The target was very short patch repair endonuclease from Pseudomonadota.

Target sequence: MPDTLSPEQRSARMALIRHKNTKPEHTVRRILHKLGYRFRLHANLPGKPDIVFSKRRMVIFVHGCFWHSHAAPSCTKARIPKSNQAYWVPKLRRNTERDMNNITQLESEGWQVMTVWECQLQQPDLAERLRVFLGPQRL

Starting binder sequence: MSLLEKFKALFFVLLIYIKEKDDKSAYDIAEKMDLVINEIDPEKLVEFDDLVEKEQFEEAAKLAKEIIEKQEKLAQ

All structures and changes in binding described here came from prediction, not from measurement.

## Design 1: Asp22Ser, Asn38Leu, Pro42Glu, Leu45Ile

Together, these four mutations were predicted to weaken binding sharply, and the starting design remained the running best. The variant could not be placed on the target with confidence, so its contacts were unknown.

Before the change, Asn38 in the binder's second helix hydrogen-bonded to target Asn84 and Trp88, which a leucine side chain cannot do. Leu45, in the third helix, rested against target Tyr87, while Pro42 only grazed the target and loop residue Asp22 had no stable partner. Losing the Asn38 hydrogen bonds was a plausible cause, though it was not tested separately.

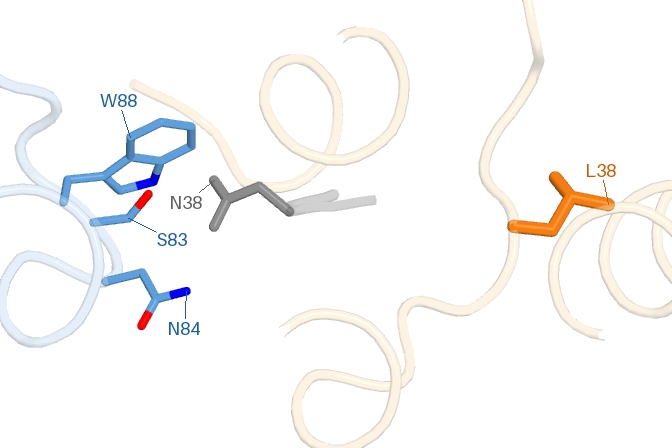
Asn38Leu, laid onto the earlier design's pose near target Ser83, Asn84 and Trp88, with the old side chain gray, the new one orange and target residues blue. Dashes in these pictures mark polar contacts in a single prediction; the discussion ignores those that don't recur across predictions.

## Design 2: Ala9Ile, Ser25Asn, Glu31Gln, Lys32Glu

This combination was predicted to strengthen binding and became the running best, with all four mutations carried forward.

In the binder's first helix, the larger Ile9 reached target Ala12 as well as Ser11. In the second, Asn25 kept serine's hydrogen bond to target Lys23 and added packing against His19. Gln31 lay against target Trp67 as glutamate had, and position 32 stayed marginal. Binder Glu20 and Asp28 gained salt bridges to target Lys20 and Lys23, although Asp28 lost its hydrogen bond to His19 and binder Val13 lost touch with Ala15. Fuller packing and better charge pairing may both have helped, but no single mutation could be credited.

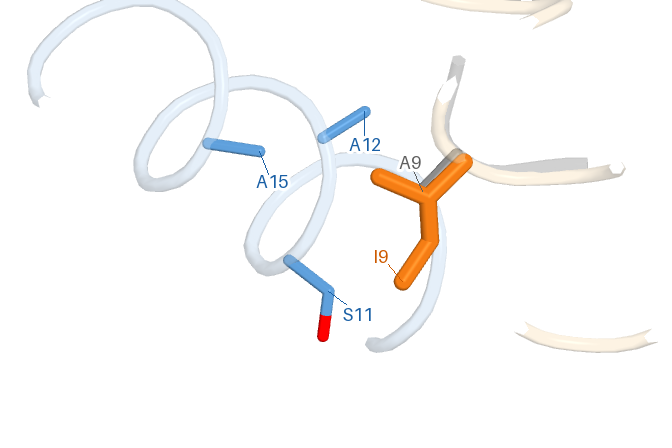
Ala9Ile beside target Ser11, Ala12 and Ala15.

## Design 3: Phe12Leu

Predicted binding was essentially unchanged by Phe12Leu, so design 2 stayed the running best. The phenylalanine, in the binder's first helix, had only brushed target Ala12, whereas leucine packed against both Glu8 and Ala12. The aromatic ring appeared dispensable, but the closer fit brought no clear benefit.

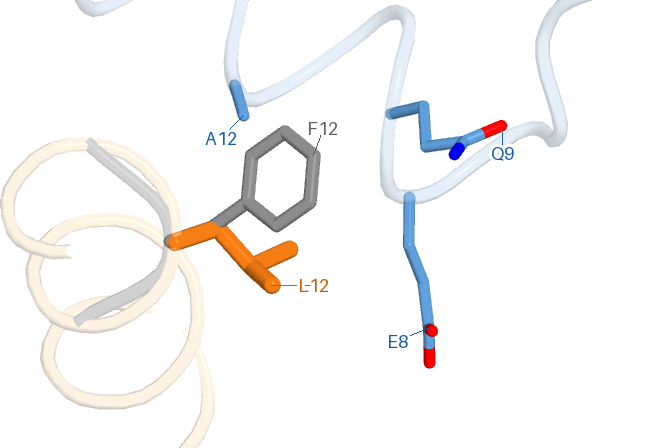
Phe12Leu beside target Glu8, Gln9 and Ala12.

## Design 4: Tyr17Gln

Tyr17Gln left predicted binding about where it was and was not kept. The binder's tyrosine had covered target Leu16, His19 and Lys20 and hydrogen-bonded to His19. Glutamine retained only the Leu16 contact.

Nearby, binder Ile16 picked up target Ala12 and Arg13, binder Glu20 switched its salt bridge from Lys20 to Arg13, and binder Asn25 came off His19. The new first-helix contacts may have offset the losses, which would explain why such a well-connected residue was replaceable.

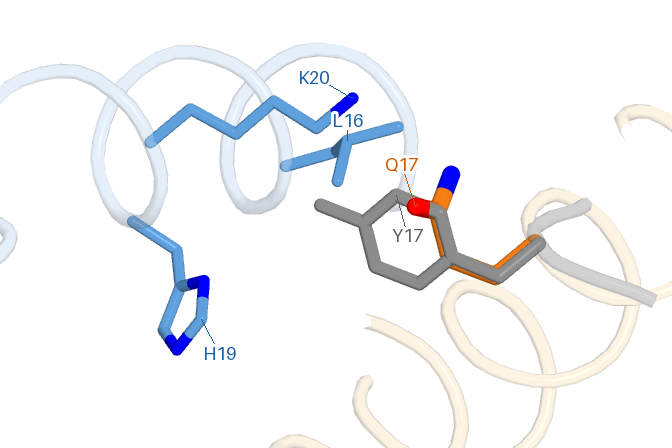
Tyr17Gln beside target Leu16, His19 and Lys20.

## Design 5: Ile29Leu, Gln31Tyr, Leu35Met

These three second-helix mutations were predicted to weaken binding substantially, and design 2 remained the running best.

Leu29 still met target His19, and Met35 occupied the same aromatic patch as leucine, formed by target Phe66, Trp67 and Trp88. Tyr31 kept Trp67, added Lys91 and hydrogen-bonded to Asn95. Farther away, binder Asn25 lost target His19 and binder Val46 lost Tyr87. The bulky tyrosine or flexible methionine might have disturbed how the helices sat, but the contacts did not readily explain so large a drop.

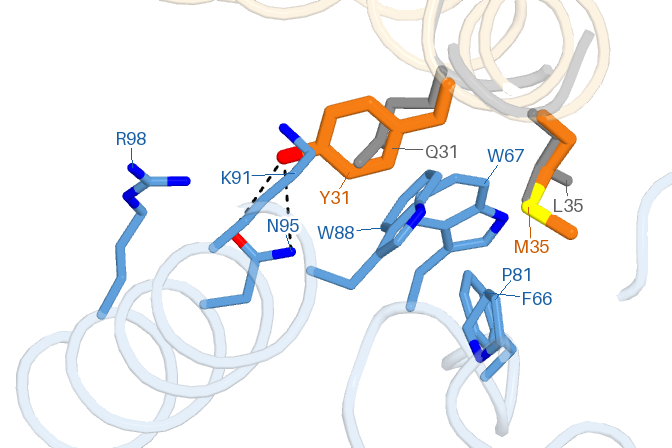
Leu35Met and Gln31Tyr among target Phe66, Trp67, Pro81, Trp88, Lys91, Asn95 and Arg98.

## Design 6: Phe12Val, Leu35Arg, Asn38Thr

Binding was predicted to weaken greatly with this set, and none of it was retained. No reliable bound arrangement emerged.

The earlier contacts suggested two problems. Arginine at binder position 35 would put a charge where leucine had nestled among the target's aromatic rings. Threonine at 38 is shorter than asparagine and lacks the amide that had hydrogen-bonded to target Ser83, Asn84 and Trp88. Binder Phe12 had made little contact, so its replacement seemed a less likely cause.

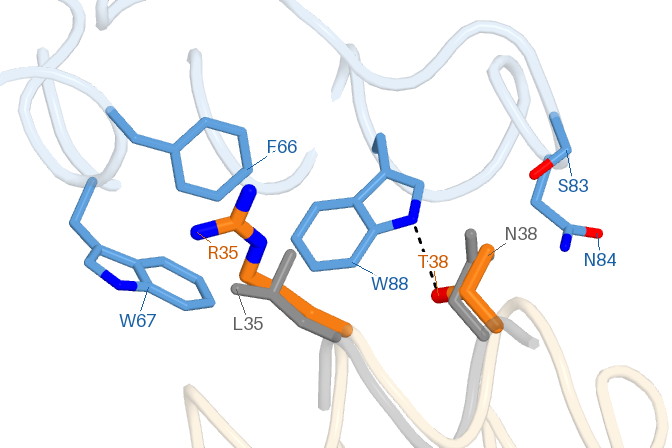
Asn38Thr and Leu35Arg with target Phe66, Trp67, Ser83, Asn84 and Trp88.

## Design 7: Glu55Leu

On its own, Glu55Leu was predicted to weaken binding, leaving design 2 as the running best. The glutamate sat in a binder loop at the fringe of target Lys48, and leucine found no lasting contact. Opposite charges attract even without a close salt bridge, so the acid may have been useful at a distance. An exposed leucine may also have suited the loop poorly.

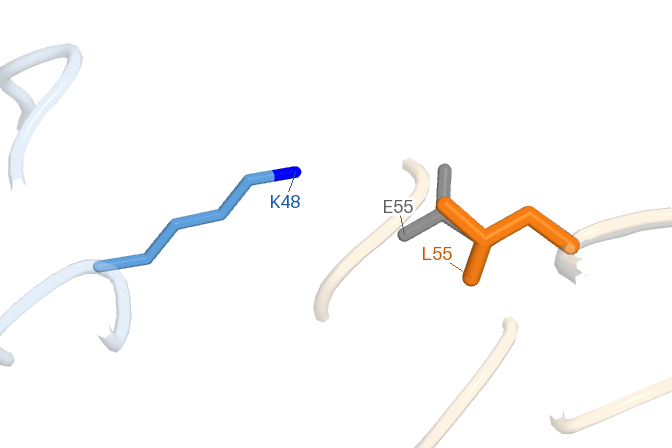
Glu55Leu near target Lys48.

## Design 8: Asp34Leu

Asp34Leu was predicted to strengthen binding, and this design became the running best.

The aspartate, in the binder's second helix, had hydrogen-bonded to target Tyr87 and formed a salt bridge with Lys91. Leucine gave up both and only lightly touched Tyr87, Trp88 and Lys91, while binder Leu45 gained packing against target Asn84. Direct contacts hardly accounted for the gain. Possibly, shielding a carboxylate from water beside aromatic rings had cost more than its bonds repaid. Leucine also favors a helix more than aspartate does.

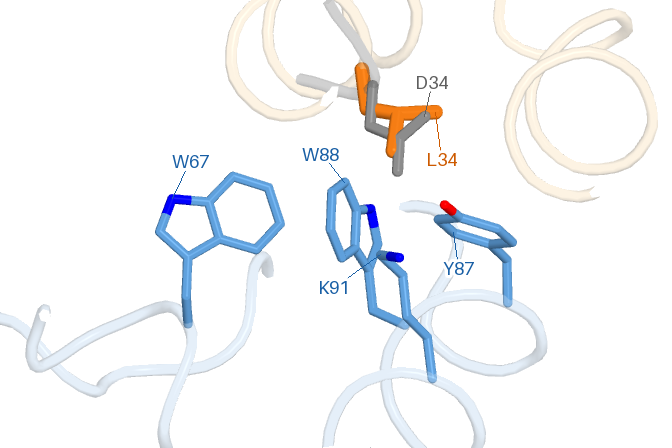
Asp34Leu beside target Trp67, Tyr87, Trp88 and Lys91.

## Design 9: Ile9Thr, Leu34Met, Leu45Val

This trio was predicted to weaken binding markedly, so design 8 stayed the running best.

Thr9 traded isoleucine's packing on target Ser11 for a hydrogen bond. Met34 reached toward target Trp67 instead of lying near Tyr87, Trp88 and Lys91. The shorter Val45 held on to target Tyr87 but lost Asn84. Reduced nonpolar coverage at binder positions 9 and 45 could have contributed, although the three effects could not be separated.

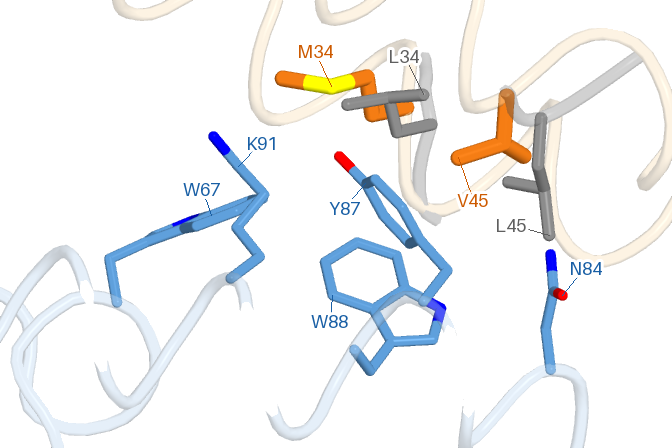
Leu45Val and Leu34Met among target Trp67, Asn84, Tyr87, Trp88 and Lys91.

## Design 10: Phe12Leu

Made this time on design 8, Phe12Leu produced no appreciable change in predicted binding and was not adopted. Here the binder's phenylalanine lay against target Glu8 and Gln9, and leucine against Glu8 and Ala12. Binder Lys24 also lost its salt bridge to target Asp50. The two hydrophobic side chains again looked roughly interchangeable on this target helix.

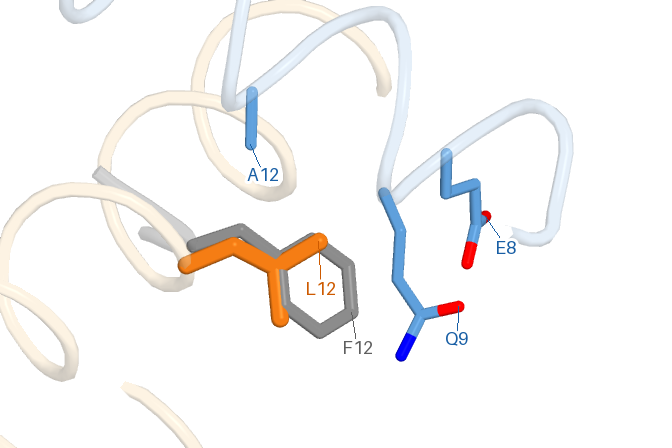
Phe12Leu with target Glu8, Gln9 and Ala12.

## Design 11: Phe12Leu, Ile29Leu, Asp50Asn

In combination, these mutations were predicted to strengthen binding, and all three passed into the new running best.

Leu12 again exchanged target Gln9 for Ala12 while keeping Glu8, and neighboring binder Val13 gained target Leu16. Leu29 packed against target His19 just as isoleucine had. Binder position 50, in the third helix, had no stable contact before or after. Since Phe12Leu alone had been neutral, the gain presumably needed at least one of the other mutations, perhaps through subtler packing or altered charge. The result also suggested that Ile29Leu had not been the main problem in design 5.

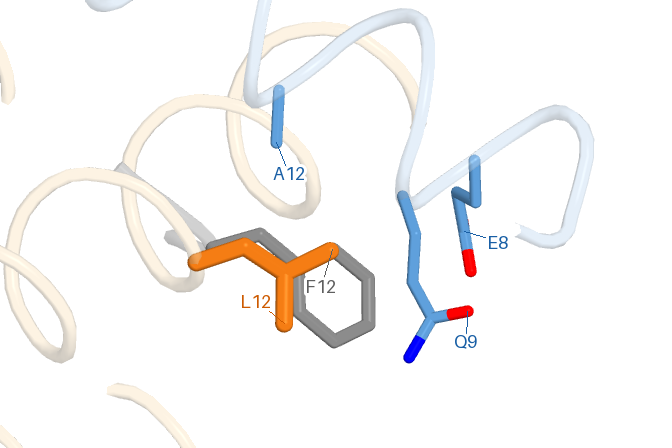
Phe12Leu next to target Glu8, Gln9 and Ala12.

## Design 12: Val13Ser, Glu20Ile, Leu34Met, Leu45Trp

These four were predicted to weaken binding severely, and design 11 remained the running best.

Binder Val13 had fitted against target Ala12, Ala15 and Leu16, whereas serine offered only a hydrogen bond to the Ala12 backbone. Ile20 forfeited the salt bridge to target Lys20, and Met34 leaned on Lys91. Trp45 spread over target Tyr87, Trp88 and Lys91 but left Asn84, and binder Asp49 lost its hold on Tyr87, perhaps through crowding. New hydrogen bonds from binder Lys24 and Tyr27 evidently did not compensate.

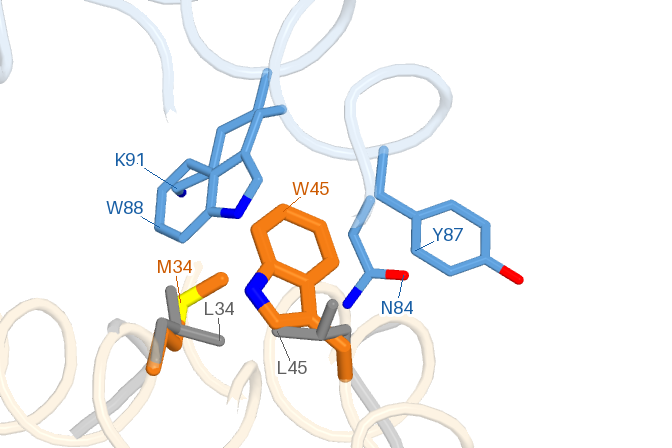
Leu45Trp and Leu34Met among target Asn84, Tyr87, Trp88 and Lys91.

## Design 13: Val13Ile, Glu32Tyr, Asn38Asp

Binding was predicted to weaken with these mutations, which were dropped.

Ile13 kept target Ala15 and Leu16 but lost Ala12. Binder Glu32, which by now hydrogen-bonded to target His19, gave way to a tyrosine that merely skimmed Trp67. Binder Leu29 also lost His19, and binder Glu20 lost its Lys20 salt bridge. Asp38 preserved the hydrogen bonds to target Ser83, Asn84 and Trp88, so the damage may have come from around His19, though a cost from the new charge could not be excluded.

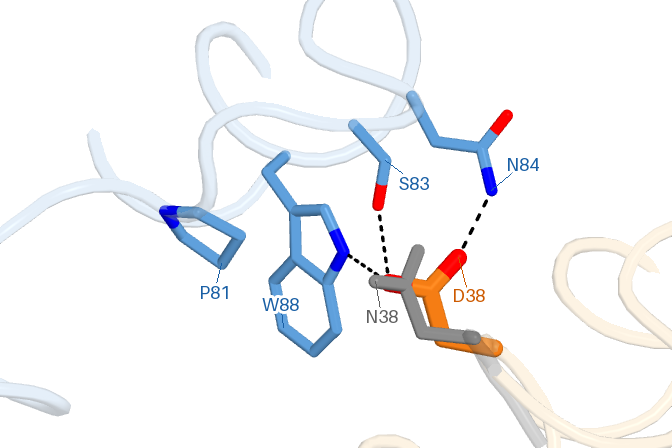
Asn38Asp beside target Pro81, Ser83, Asn84 and Trp88.

## Design 14: Ile9Leu, Leu34Ile, Pro42Asn, Glu53Pro

This group was predicted to weaken binding by a wide margin, leaving design 11 as the running best.

Leu9 extended from target Ser11 to Ala12 and Ala15, Ile34 packed against Trp88, and position 42 stayed at the edge of Asn84. However, target Lys91 lost both its salt bridge with binder Glu53 and its hydrogen bond with binder Gln31. Proline cannot donate a backbone hydrogen bond, so Pro53 may also have distorted the end of the third helix. It was a likely suspect, but was never tested alone.

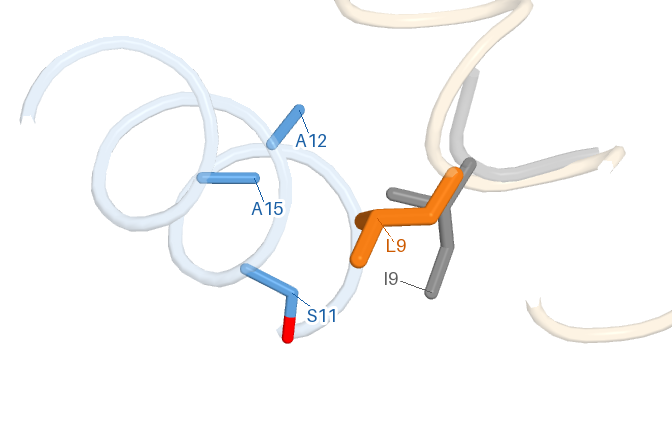
Ile9Leu beside target Ser11, Ala12 and Ala15.

## Design 15: Leu12Phe, Lys24Ala, Tyr27Ala, Glu39Arg

The four mutations together were predicted to weaken binding and were not carried forward.

Phe12 touched target Glu8 but not Ala12. Ala24 removed an unfavorable approach to target Lys23, along with a salt bridge to Glu25. Ala27 and Arg39 lost slight contacts with target Arg98 and Ser83, respectively. Binder Asp28 gained His19, while binder Gln31 lost its hydrogen bond to Lys91. Several small losses may have added up.

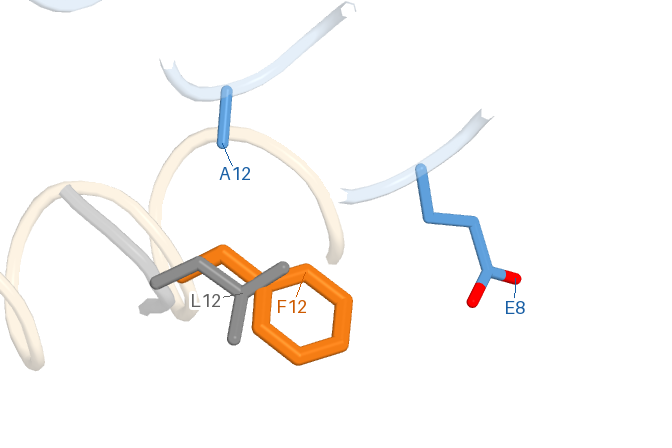
Leu12Phe near target Glu8 and Ala12.

## Design 16: Lys54Ser, Lys73Arg, Ala75Glu

Predicted binding held about steady with these mutations, and the running best did not change. Position 54 in the binder's third helix and positions 73 and 75 in its fourth had no persistent target contact with either set of side chains, which probably explained the tolerance.

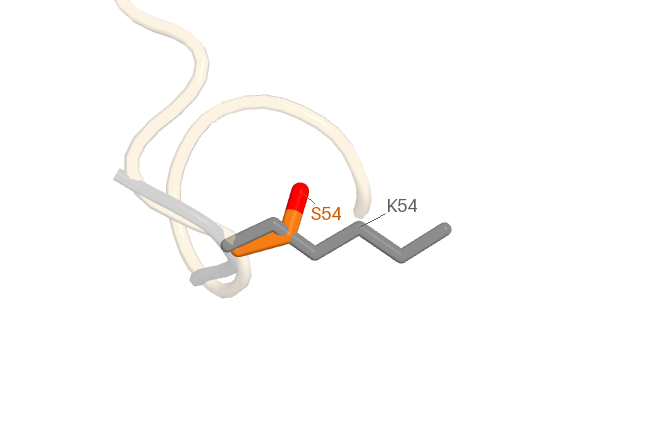
Lys54Ser, with no target residue close enough to be drawn.

## The final design and what the predictions favored

Design 11 was the best overall, with a confidently modelled interface and much stronger predicted binding than the start. It carried Ala9Ile, Phe12Leu, Ser25Asn, Ile29Leu, Glu31Gln, Lys32Glu, Asp34Leu and Asp50Asn.

Final sequence: MSLLEKFKILFLVLLIYIKEKDDKNAYDLAQEMLLVINEIDPEKLVEFDNLVEKEQFEEAAKLAKEIIEKQEKLAQ

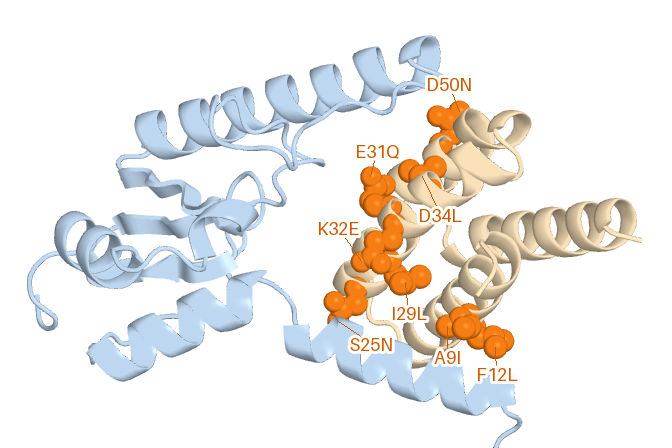
The final complex, with the target pale blue, the binder pale orange and side chains that differ from the start shown as orange spheres.

Along the target helix from Glu8 to Leu16, the predictions favored nonpolar binder residues: Ile9, Leu12, Val13 and Ile16. Position 12 also accepted phenylalanine. Around target His19, Lys20 and Lys23, they favored Leu29 for packing, Asn25 and Glu32 for hydrogen bonds, and acidic Glu20 and Asp28 for salt bridges. Binder Tyr17 contributed contacts here, but glutamine did about as well.

At the target's aromatic patch, the favored arrangement was binder Leu35 against Phe66, Trp67 and Trp88, Leu45 and Val46 against Tyr87, and Asn38 hydrogen-bonding to Ser83, Asn84 and Trp88. Target Lys91 was met by binder Gln31, Asp49 and Glu53. Leucine in place of aspartate at binder position 34 was the only mutation shown to improve predicted binding by itself.

The predictions argued against replacing binder Glu55 with leucine. More tentatively, because these came in groups, they disfavored small polar residues at 9 and 13, tyrosine at 31 or 32, methionine or isoleucine at 34, replacing Leu35, Asn38 or Leu45, and proline at 53.